A nanobody against a Clostridiaceae RNA-binding protein, mutation by mutation

The target was an RNA-binding protein from a Clostridiaceae bacterium, or possibly one domain of it: MTSFVHDIRPGMVVRSVAGHDKNSSYLVLQTAADRVWLCDGSSRPVSKLKLKNVRHVRIVDPDEQTEFLEDLQKLGDDGQKNARIRQLLSPYNLKHPLNPARNEGGT

The starting binder was a nanobody of 116 residues: EVKLVESGGGLVQPGGSLRLSCAASGSNFKDFLMGWYRQTPGKQRDLVADIDTQGNTYYGDSVKGRFTISRDNTKNTVYLQMNSLKPEDTAVYYCYGQDLVGPHYWGQGTQVTVSS

Structure prediction before any mutation:
């Protein structure tokens, strides 16, 4: 009995575990039911969020980044938002590869 | 400040149709995940449909094939076309908006009653 469902919330960093974008890291911006809308500030800027099912992502950082999201909301320009999101995500691509240690044996 | 105002509710016979509208003011509407929830007395609000910033739609199982959600970003309005209405669709329908990185917003609701 394996549950992949953690309570994924806006502000968390996730990594794709399926599809053409496998291993990409994203910031979660919007959620509804079992769906998440993701942003990387690059190929998926705030104007072109990536929609995925929660079962196709894994939490890399469960910190909801509350202050970051509040700061992001105050920026009036999408380019500024995207640049800040790229800065946020940079360490996660280097520091946390697809993370077997944060997942229960890769399941 | 963001304000959501629903319209289009009312009384209709089974098999009939209604179109709900939700006009948003004071918002960057293009960034909102927009949707409709409904609630009957004594029950939790149920997701009816939503539409994301790129036009992808989602429908609850009980309304698939009968309801259609759409949005017009030039008018800051989301629509719910409700066809083949059943008595079970009787509820208060709430417009809902989720900002890109900001708060969530709810309209005050509009009554839909399906009765012969």
């Amino acid at each position: 009995m394996t549950s992949f469902v953690h309570d994924i919330r806006p502000g968390m960093v996730v990594r794709s575990v399926a599809g053409h974008d496998k291993n990409s890291s994203y910031l979660v911006l919007q959620t509804a039911a079992d769906r998440v809308w993701l942003c990387d500030g690059s190929s998926r800027p705030v104007s072109k969020l990536k929609l995925k099912n929660v079962r196709h992502v894994r939490i890399v950082d469960p910190d909801e980044q509350t202050e970051f999201l509040e700061d992001l909301q105050k920026l009036g320009d999408d380019g500024q938002k995207n640049a800040r999101i790229r800065q946020l995500l940079s360490p996660y691509n280097l520091k946390h590869p697809l993370n077997p240690a944060r997942n229960e044996g890769g399941t | 400040e963001v304000k959501l105002v629903e319209s289009g509710g009312g009384l209709v016979q089974p098999g009939g149709s209604l179109r709900l509208s939700c006009a948003a003011s004071g918002s960057n509407f293009k960034d909102f995940l927009m949707g409709w929830y409904r609630q009957t007395p004594g029950k939790q609000r149920d997701l009816v449909a939503d539409i994301d910033t790129q036009g992808n739609t989602y429908y609850g199982d009980s309304v698939k094939g009968r309801f259609t959600i759409s949005r017009d970003n030039t008018k800051n309005t989301v629509y719910l076309q409700m066809n083949s209405l059943k008595p079970e669709d009787t509820a208060v329908y709430y417009c809902y908006g989720q900002d890109l990185v900001g708060p969530h917003y709810w309209g005050q609701g509009t009554q839909v009653t399906v009765s012969s």

The site on the target combined strand residues (L29 to A32, R35, W37, L51), loop residues (including R44 and V46 to L49) and helical ones (including L69, L72, Q73, D78 and K81). The nanobody's CDR1 lay by target Q30, W37 and D78, and its CDR2 met R35, W37, K48 and L49. CDR3 ran past target Q30 and T31 to a largely hydrophobic surface between the strands and helices. Both chains are numbered sequentially, without an antibody numbering scheme.

The structures and the changes in binding all came from a computational model that scored predicted interfaces, and none was measured. Each design was made from, and compared with, the best one so far, called the reference.

The first design carried L100S in CDR3, and predicted binding was sharply reduced. The leucine had rested against target L29, V46 and L49, whereas the serine variant could not be placed on the target with confidence. A small hydroxyl side chain probably left this hydrophobic patch uncovered.

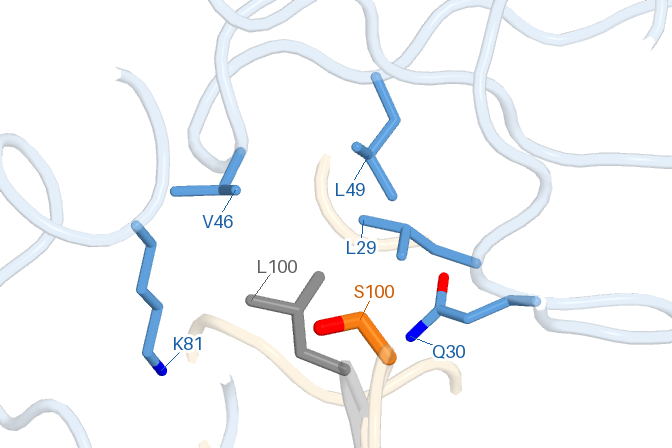
L100S laid onto the reference pose near target L29, V46 and L49, with the old side chain gray, the new one orange and target residues blue. These views use one predicted model apiece and draw its polar contacts as dashes; a bond that most other predictions lack is treated as absent in the text.

N56R in CDR2 came together with V101I in CDR3, and the modelled interface improved. The asparagine had only grazed target L51. Arginine lay against it and hydrogen-bonded to the backbone of target L49, though it also brought its positive charge near target R44. Isoleucine kept the valine's contacts with target L72 and Q73, reached L69 and made a backbone hydrogen bond to Q73. Elsewhere, binder D99 gained a backbone bond to target Q30, and binder D31 no longer sat close to the like-charged target D78. The gain could not be assigned to either mutation, and both entered the reference.

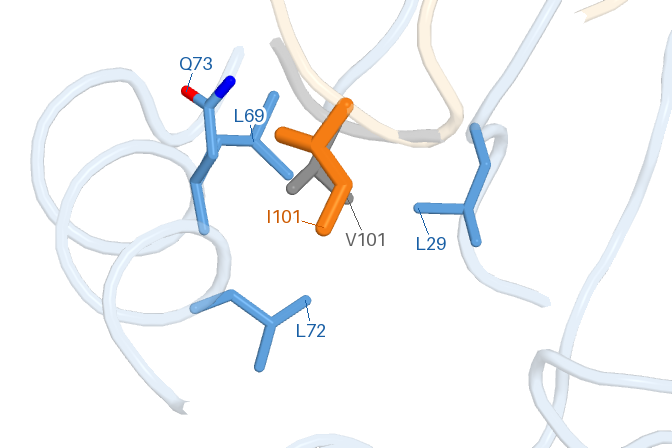
V101I among target L29, L69, L72 and Q73.

With Q54E in CDR2, predicted binding was reduced. Glutamate still lay against target K48, but glutamine's hydrogen bond to the backbone of target L49 was gone. An amide can donate a hydrogen bond and a carboxylate cannot, which may have mattered more than placing a negative charge beside the lysine.

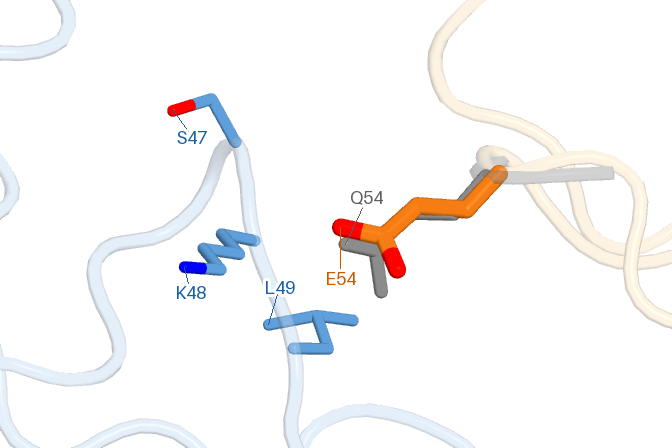
Q54E beside target S47, K48 and L49.

D99S in CDR3 was superior by the score and became the new reference. Serine made the same backbone hydrogen bond to target Q30 as aspartate, and binder I101 actually lost its backbone bond to target Q73, so the contacts did not explain the gain. One possibility is that a neutral residue cost less to desolvate at the interface.

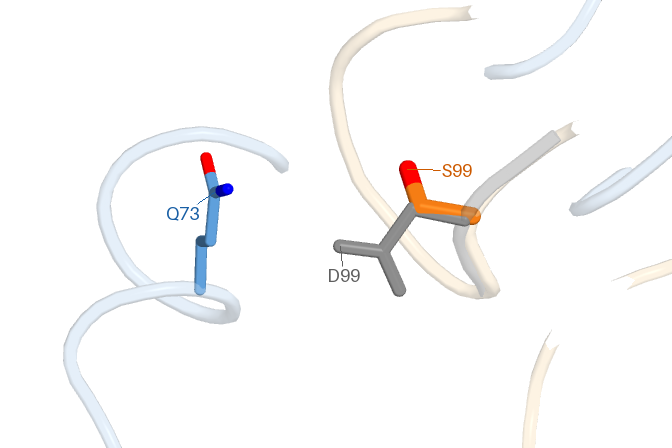
D99S with target Q73.

Restoring the original valine with I101V left predicted binding essentially unchanged. In this reference the isoleucine touched target L69, L72, Q73 and K81, while valine reached only L72 and Q73. The extra carbon apparently contributed little in this background, and the reference kept its isoleucine.

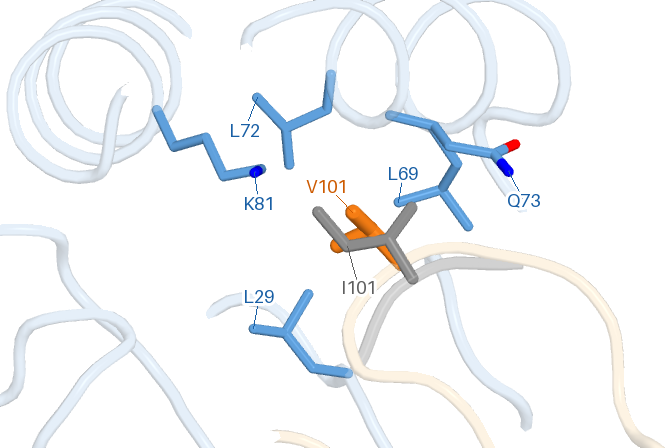
I101V among target L69, L72, Q73 and K81.

Combining D31S in CDR1 with I101V gave a design about level with the reference by the score. Serine preserved the aspartate's backbone hydrogen bond to target Q30. Valine again gave up target L69 and K81, although binder L100 now touched K81. Neither mutation was carried forward.

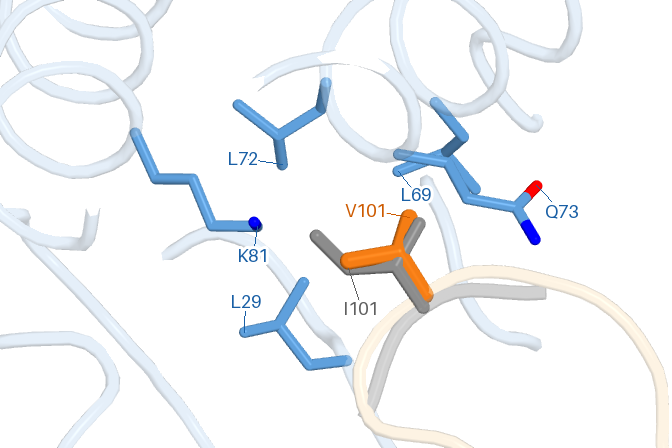
I101V, from the design that also carried D31S, near target L69, L72, Q73 and K81.

D31S alone made no appreciable difference to the modelled interface. The bond to target Q30 persisted, as one would expect of a main-chain interaction, and binder I101 regained its backbone bond to target Q73. The negative charge at position 31 therefore seemed dispensable, but removing it earned no place in the reference.

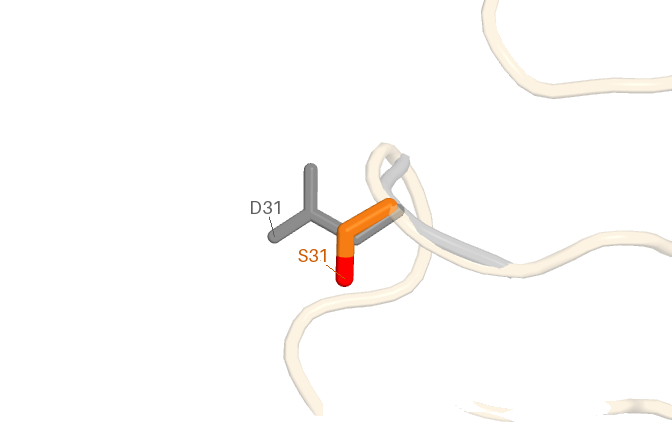
D31S, with no target residue near enough to be drawn.

The modelled interface deteriorated badly with Y58Q in CDR2. Both side chains lay against target R35, and binder I101 even recovered its backbone bond to target Q73, so the presence of contacts alone did not account for the drop. The nature of the contact may have done so. An aromatic ring offers arginine a broad face for stacking and cation–π attraction, which glutamine cannot match.

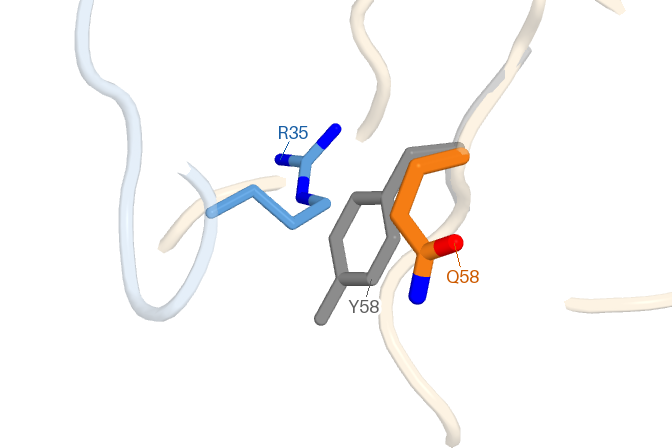
Y58Q against target R35.

A design with D31L in CDR1 and Q98S in CDR3 was far inferior by the score. Leucine made no lasting contact where aspartate had bonded through its backbone to target Q30. Binder Q98 had packed against Q30, bonded to it through the backbone and also hydrogen-bonded to the main chain of target T31, whereas serine managed only a hydrogen bond to Q30. Binder L33 also lost target Q30, and I101 lost target K81. The network around Q30 had evidently thinned, but the mutations' separate shares were unknown.

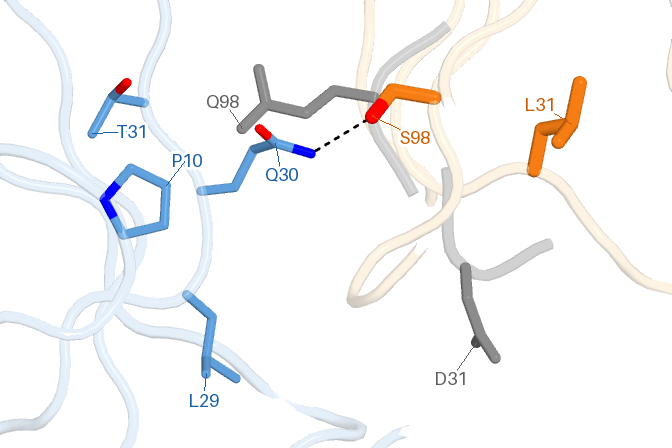
Q98S and D31L with target P10, L29, Q30 and T31.

Predicted binding fell with I101L. Leucine kept target L72 and Q73, added a backbone bond to Q73 and touched L29, but it left L69 and K81, while binder L33 lost target Q30. Since valine had also given up L69 and K81 without penalty, shape was a likelier cause. Isoleucine and valine branch at the β-carbon, whereas leucine branches farther out.

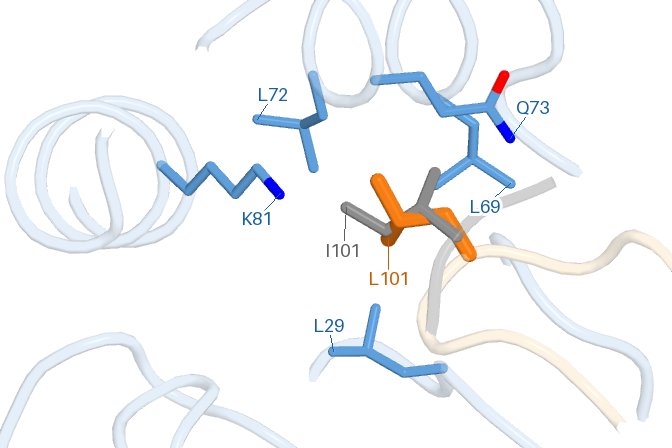
I101L among target L29, L69, L72, Q73 and K81.

I101T left predicted binding much as it was, and the reference stood. Of the isoleucine's partners, threonine retained only target L72. That a smaller, partly polar residue could do as well suggested that this position depended more on a β-branched shape than on extensive hydrophobic contact.

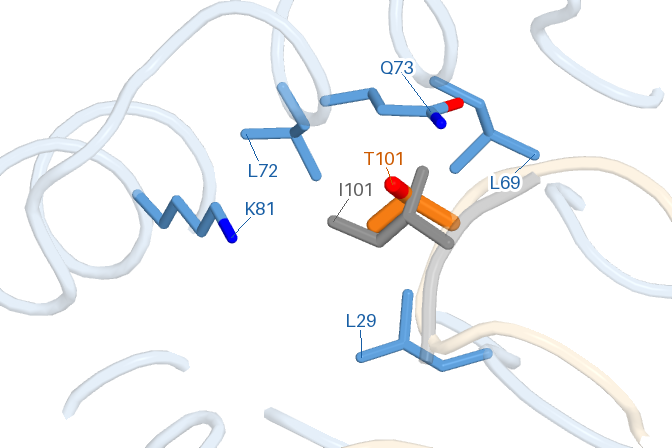
I101T among target L69, L72, Q73 and K81.

L100M caused a large reduction in predicted binding. Leucine touched target L29 in this reference, and methionine touched both L29 and V46, but neighbouring binder S99 lost its backbone hydrogen bond to target Q30. Hydrophobicity alone was apparently not enough. The longer, more flexible side chain may have fitted the patch less well and disturbed the loop.

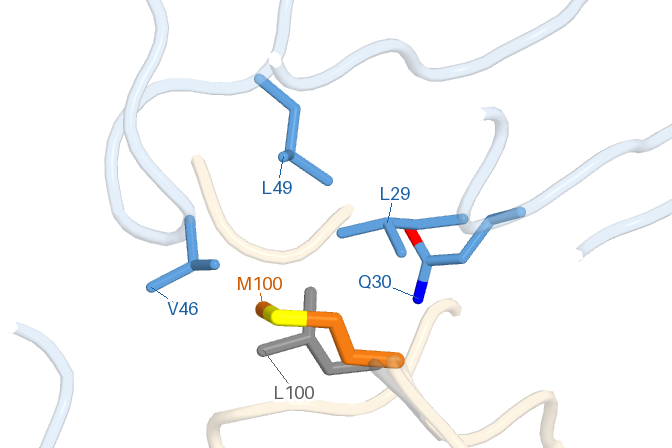
L100M near target L29, Q30, V46 and L49.

The modelled interface improved with P103N in CDR3, and this design became the reference. Asparagine, like proline, scarcely reached target Q73, and the changes lay in the preceding residues. Binder G102 formed a backbone-to-backbone hydrogen bond with target L29, and L100 gained target K81. Meanwhile binder I101 lost target L72 and K81, and L33 lost target Q30. Removing proline's ring probably freed the loop to settle against the target strand.

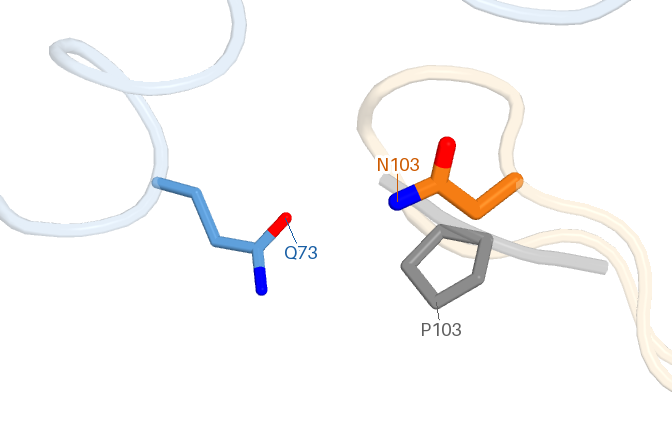
P103N near target Q73.

G102F with N103K, both in CDR3, was inferior by the score. Phenylalanine packed against target P10 and L69, but the glycine's main-chain bond to target L29 disappeared, and lysine found no stable partner. Binder I101 regained target L72 while L100 lost target K81. The loop may have needed glycine's conformational freedom to meet the strand, although the lysine's effect could not be separated out.

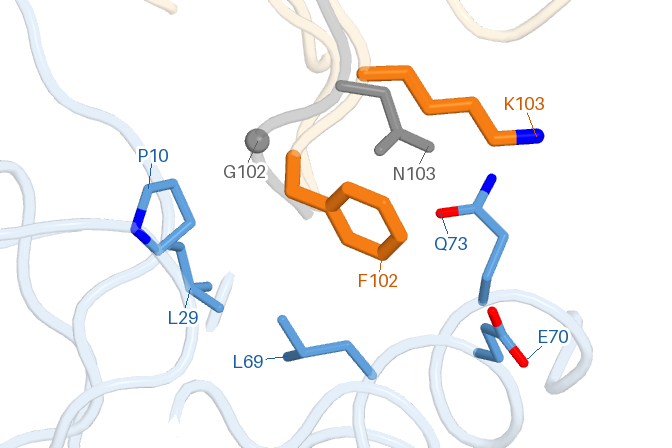
G102F and N103K with target P10, L29, L69, E70 and Q73.

After R56S, predicted binding was about the same, so arginine stayed. Serine only brushed target L51 and lacked the hydrogen bond to the backbone of target L49, but it also removed the positive charge near target R44. Elsewhere, binder K30 formed a salt bridge with target D78, and binder D31 came close to that same acid. These gains and losses may have cancelled, or position 56 may simply have mattered little.

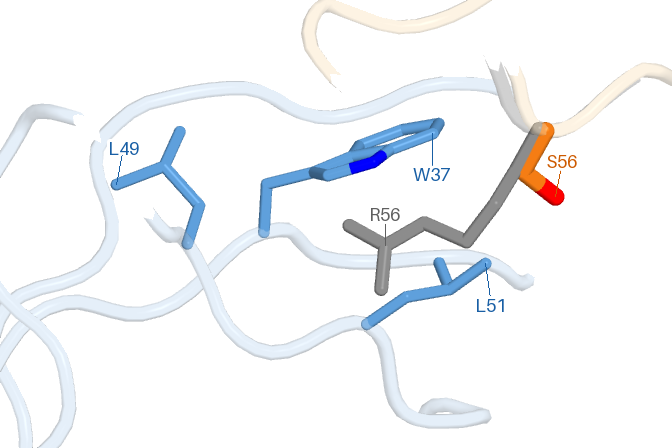
R56S near target W37, L49 and L51.

D52V in CDR2 made the modelled interface deteriorate severely. Aspartate had both packed against target W37 and hydrogen-bonded to it, and valine kept only the packing. Binder Q54 also lost its hold on target K48 and L49. Binder N103 gained a hydrogen bond to target Q73 and R56 no longer lay near target R44, but these changes did not compensate. The aspartate probably accepted a bond from the indole NH and helped position the rest of CDR2.

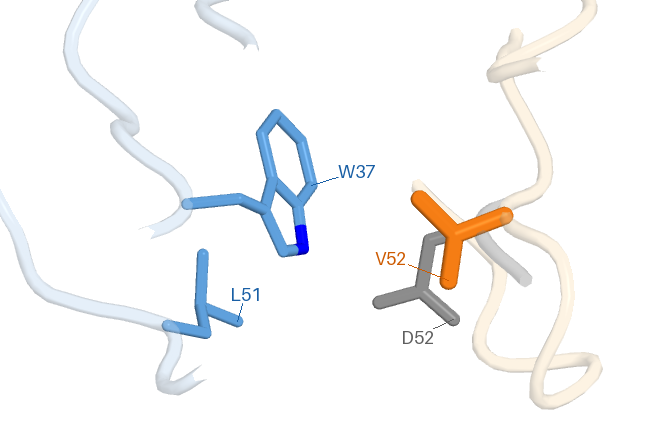
D52V beside target W37 and L51.

Predicted binding dropped steeply with L100E. Leucine had contacted target L29, V46 and K81, while the glutamate variant yielded no reliable model of the complex. Burying a carboxylate against leucine and valine was presumably too costly, even with a target lysine nearby.

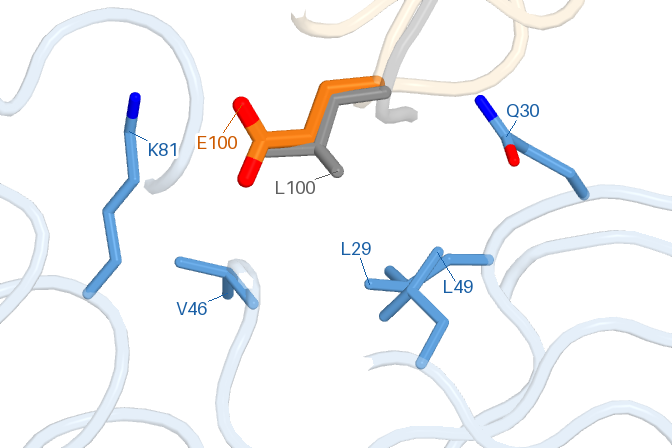
L100E laid onto the reference pose near target L29, V46, L49 and K81.

D52Y, paired with Y96F at the base of CDR3, was far inferior by the score. No dependable binding position emerged, so there were no new contacts to inspect. In the reference, binder D52 had bonded to target W37, while Y96 made only marginal contact with target T31. That made position 52 the likelier cause, though this design could not establish it.

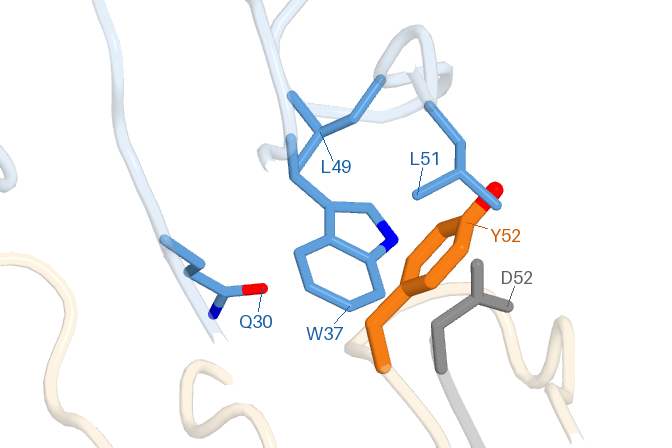
D52Y, from the design that also carried Y96F, near target Q30, W37, L49 and L51.

D52Y on its own greatly reduced predicted binding and again left the binder's placement uncertain. It was therefore sufficient to cause such a drop without Y96F. As with valine, the carboxylate that had met target W37 was missing, and the bulky ring may also have crowded the site.

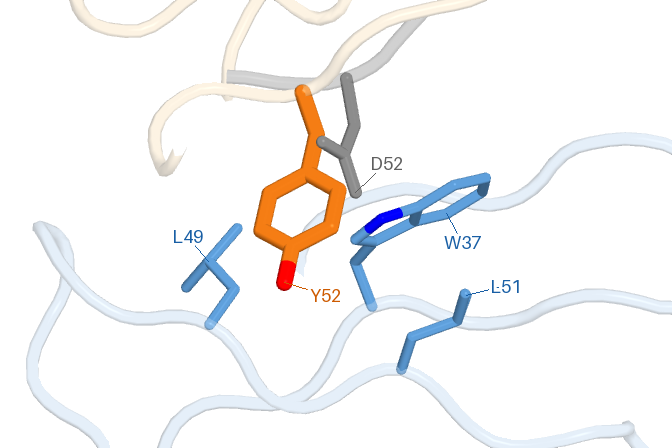
D52Y near target W37, L49 and L51.

The best design overall carried N56R, D99S, V101I and P103N. It was far superior to the starting nanobody by the score, and its interface was predicted with confidence. Its sequence was: EVKLVESGGGLVQPGGSLRLSCAASGSNFKDFLMGWYRQTPGKQRDLVADIDTQGRTYYGDSVKGRFTISRDNTKNTVYLQMNSLKPEDTAVYYCYGQSLIGNHYWGQGTQVTVSS

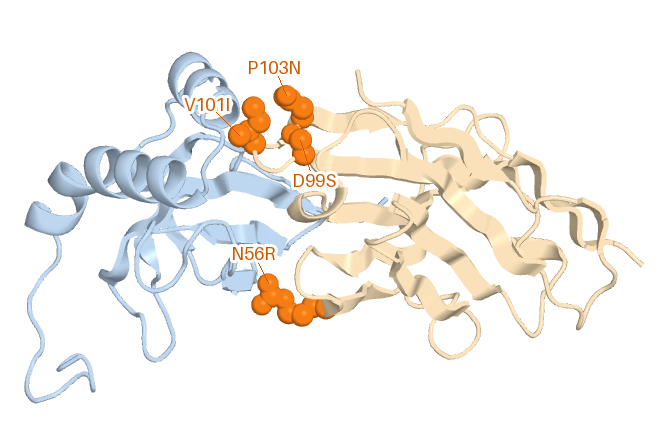
The final complex, with the target pale blue, the binder pale orange and the side chains that differ from the start as orange spheres.

Against this target, the predictions favored leucine at binder position 100, covering target L29 and V46. Polar and acidic replacements fared badly there, and so did methionine. In CDR2 they favored aspartate at 52 to hydrogen-bond with target W37, the aromatic tyrosine at 58 against target R35, and glutamine over glutamate at 54 to reach the backbone of target L49. The salt bridge from binder D50 to target R35 and the contact of binder L33 with target W37 were retained but never tested by mutation.

Along target L29 to T31, the predictions favored a CDR3 able to make main-chain hydrogen bonds, with serine over aspartate at 99 and asparagine over proline at 103. They also supported keeping Q98 and G102, although each was changed only alongside another mutation. There was more latitude at 101, where isoleucine, valine and threonine all served but leucine did less well, and at 31 and 56, which accepted serine. The changes to avoid, on these predictions, were any of the tested replacements for L100, a hydrophobic or bulky residue at 52, and the loss of the ring at 58.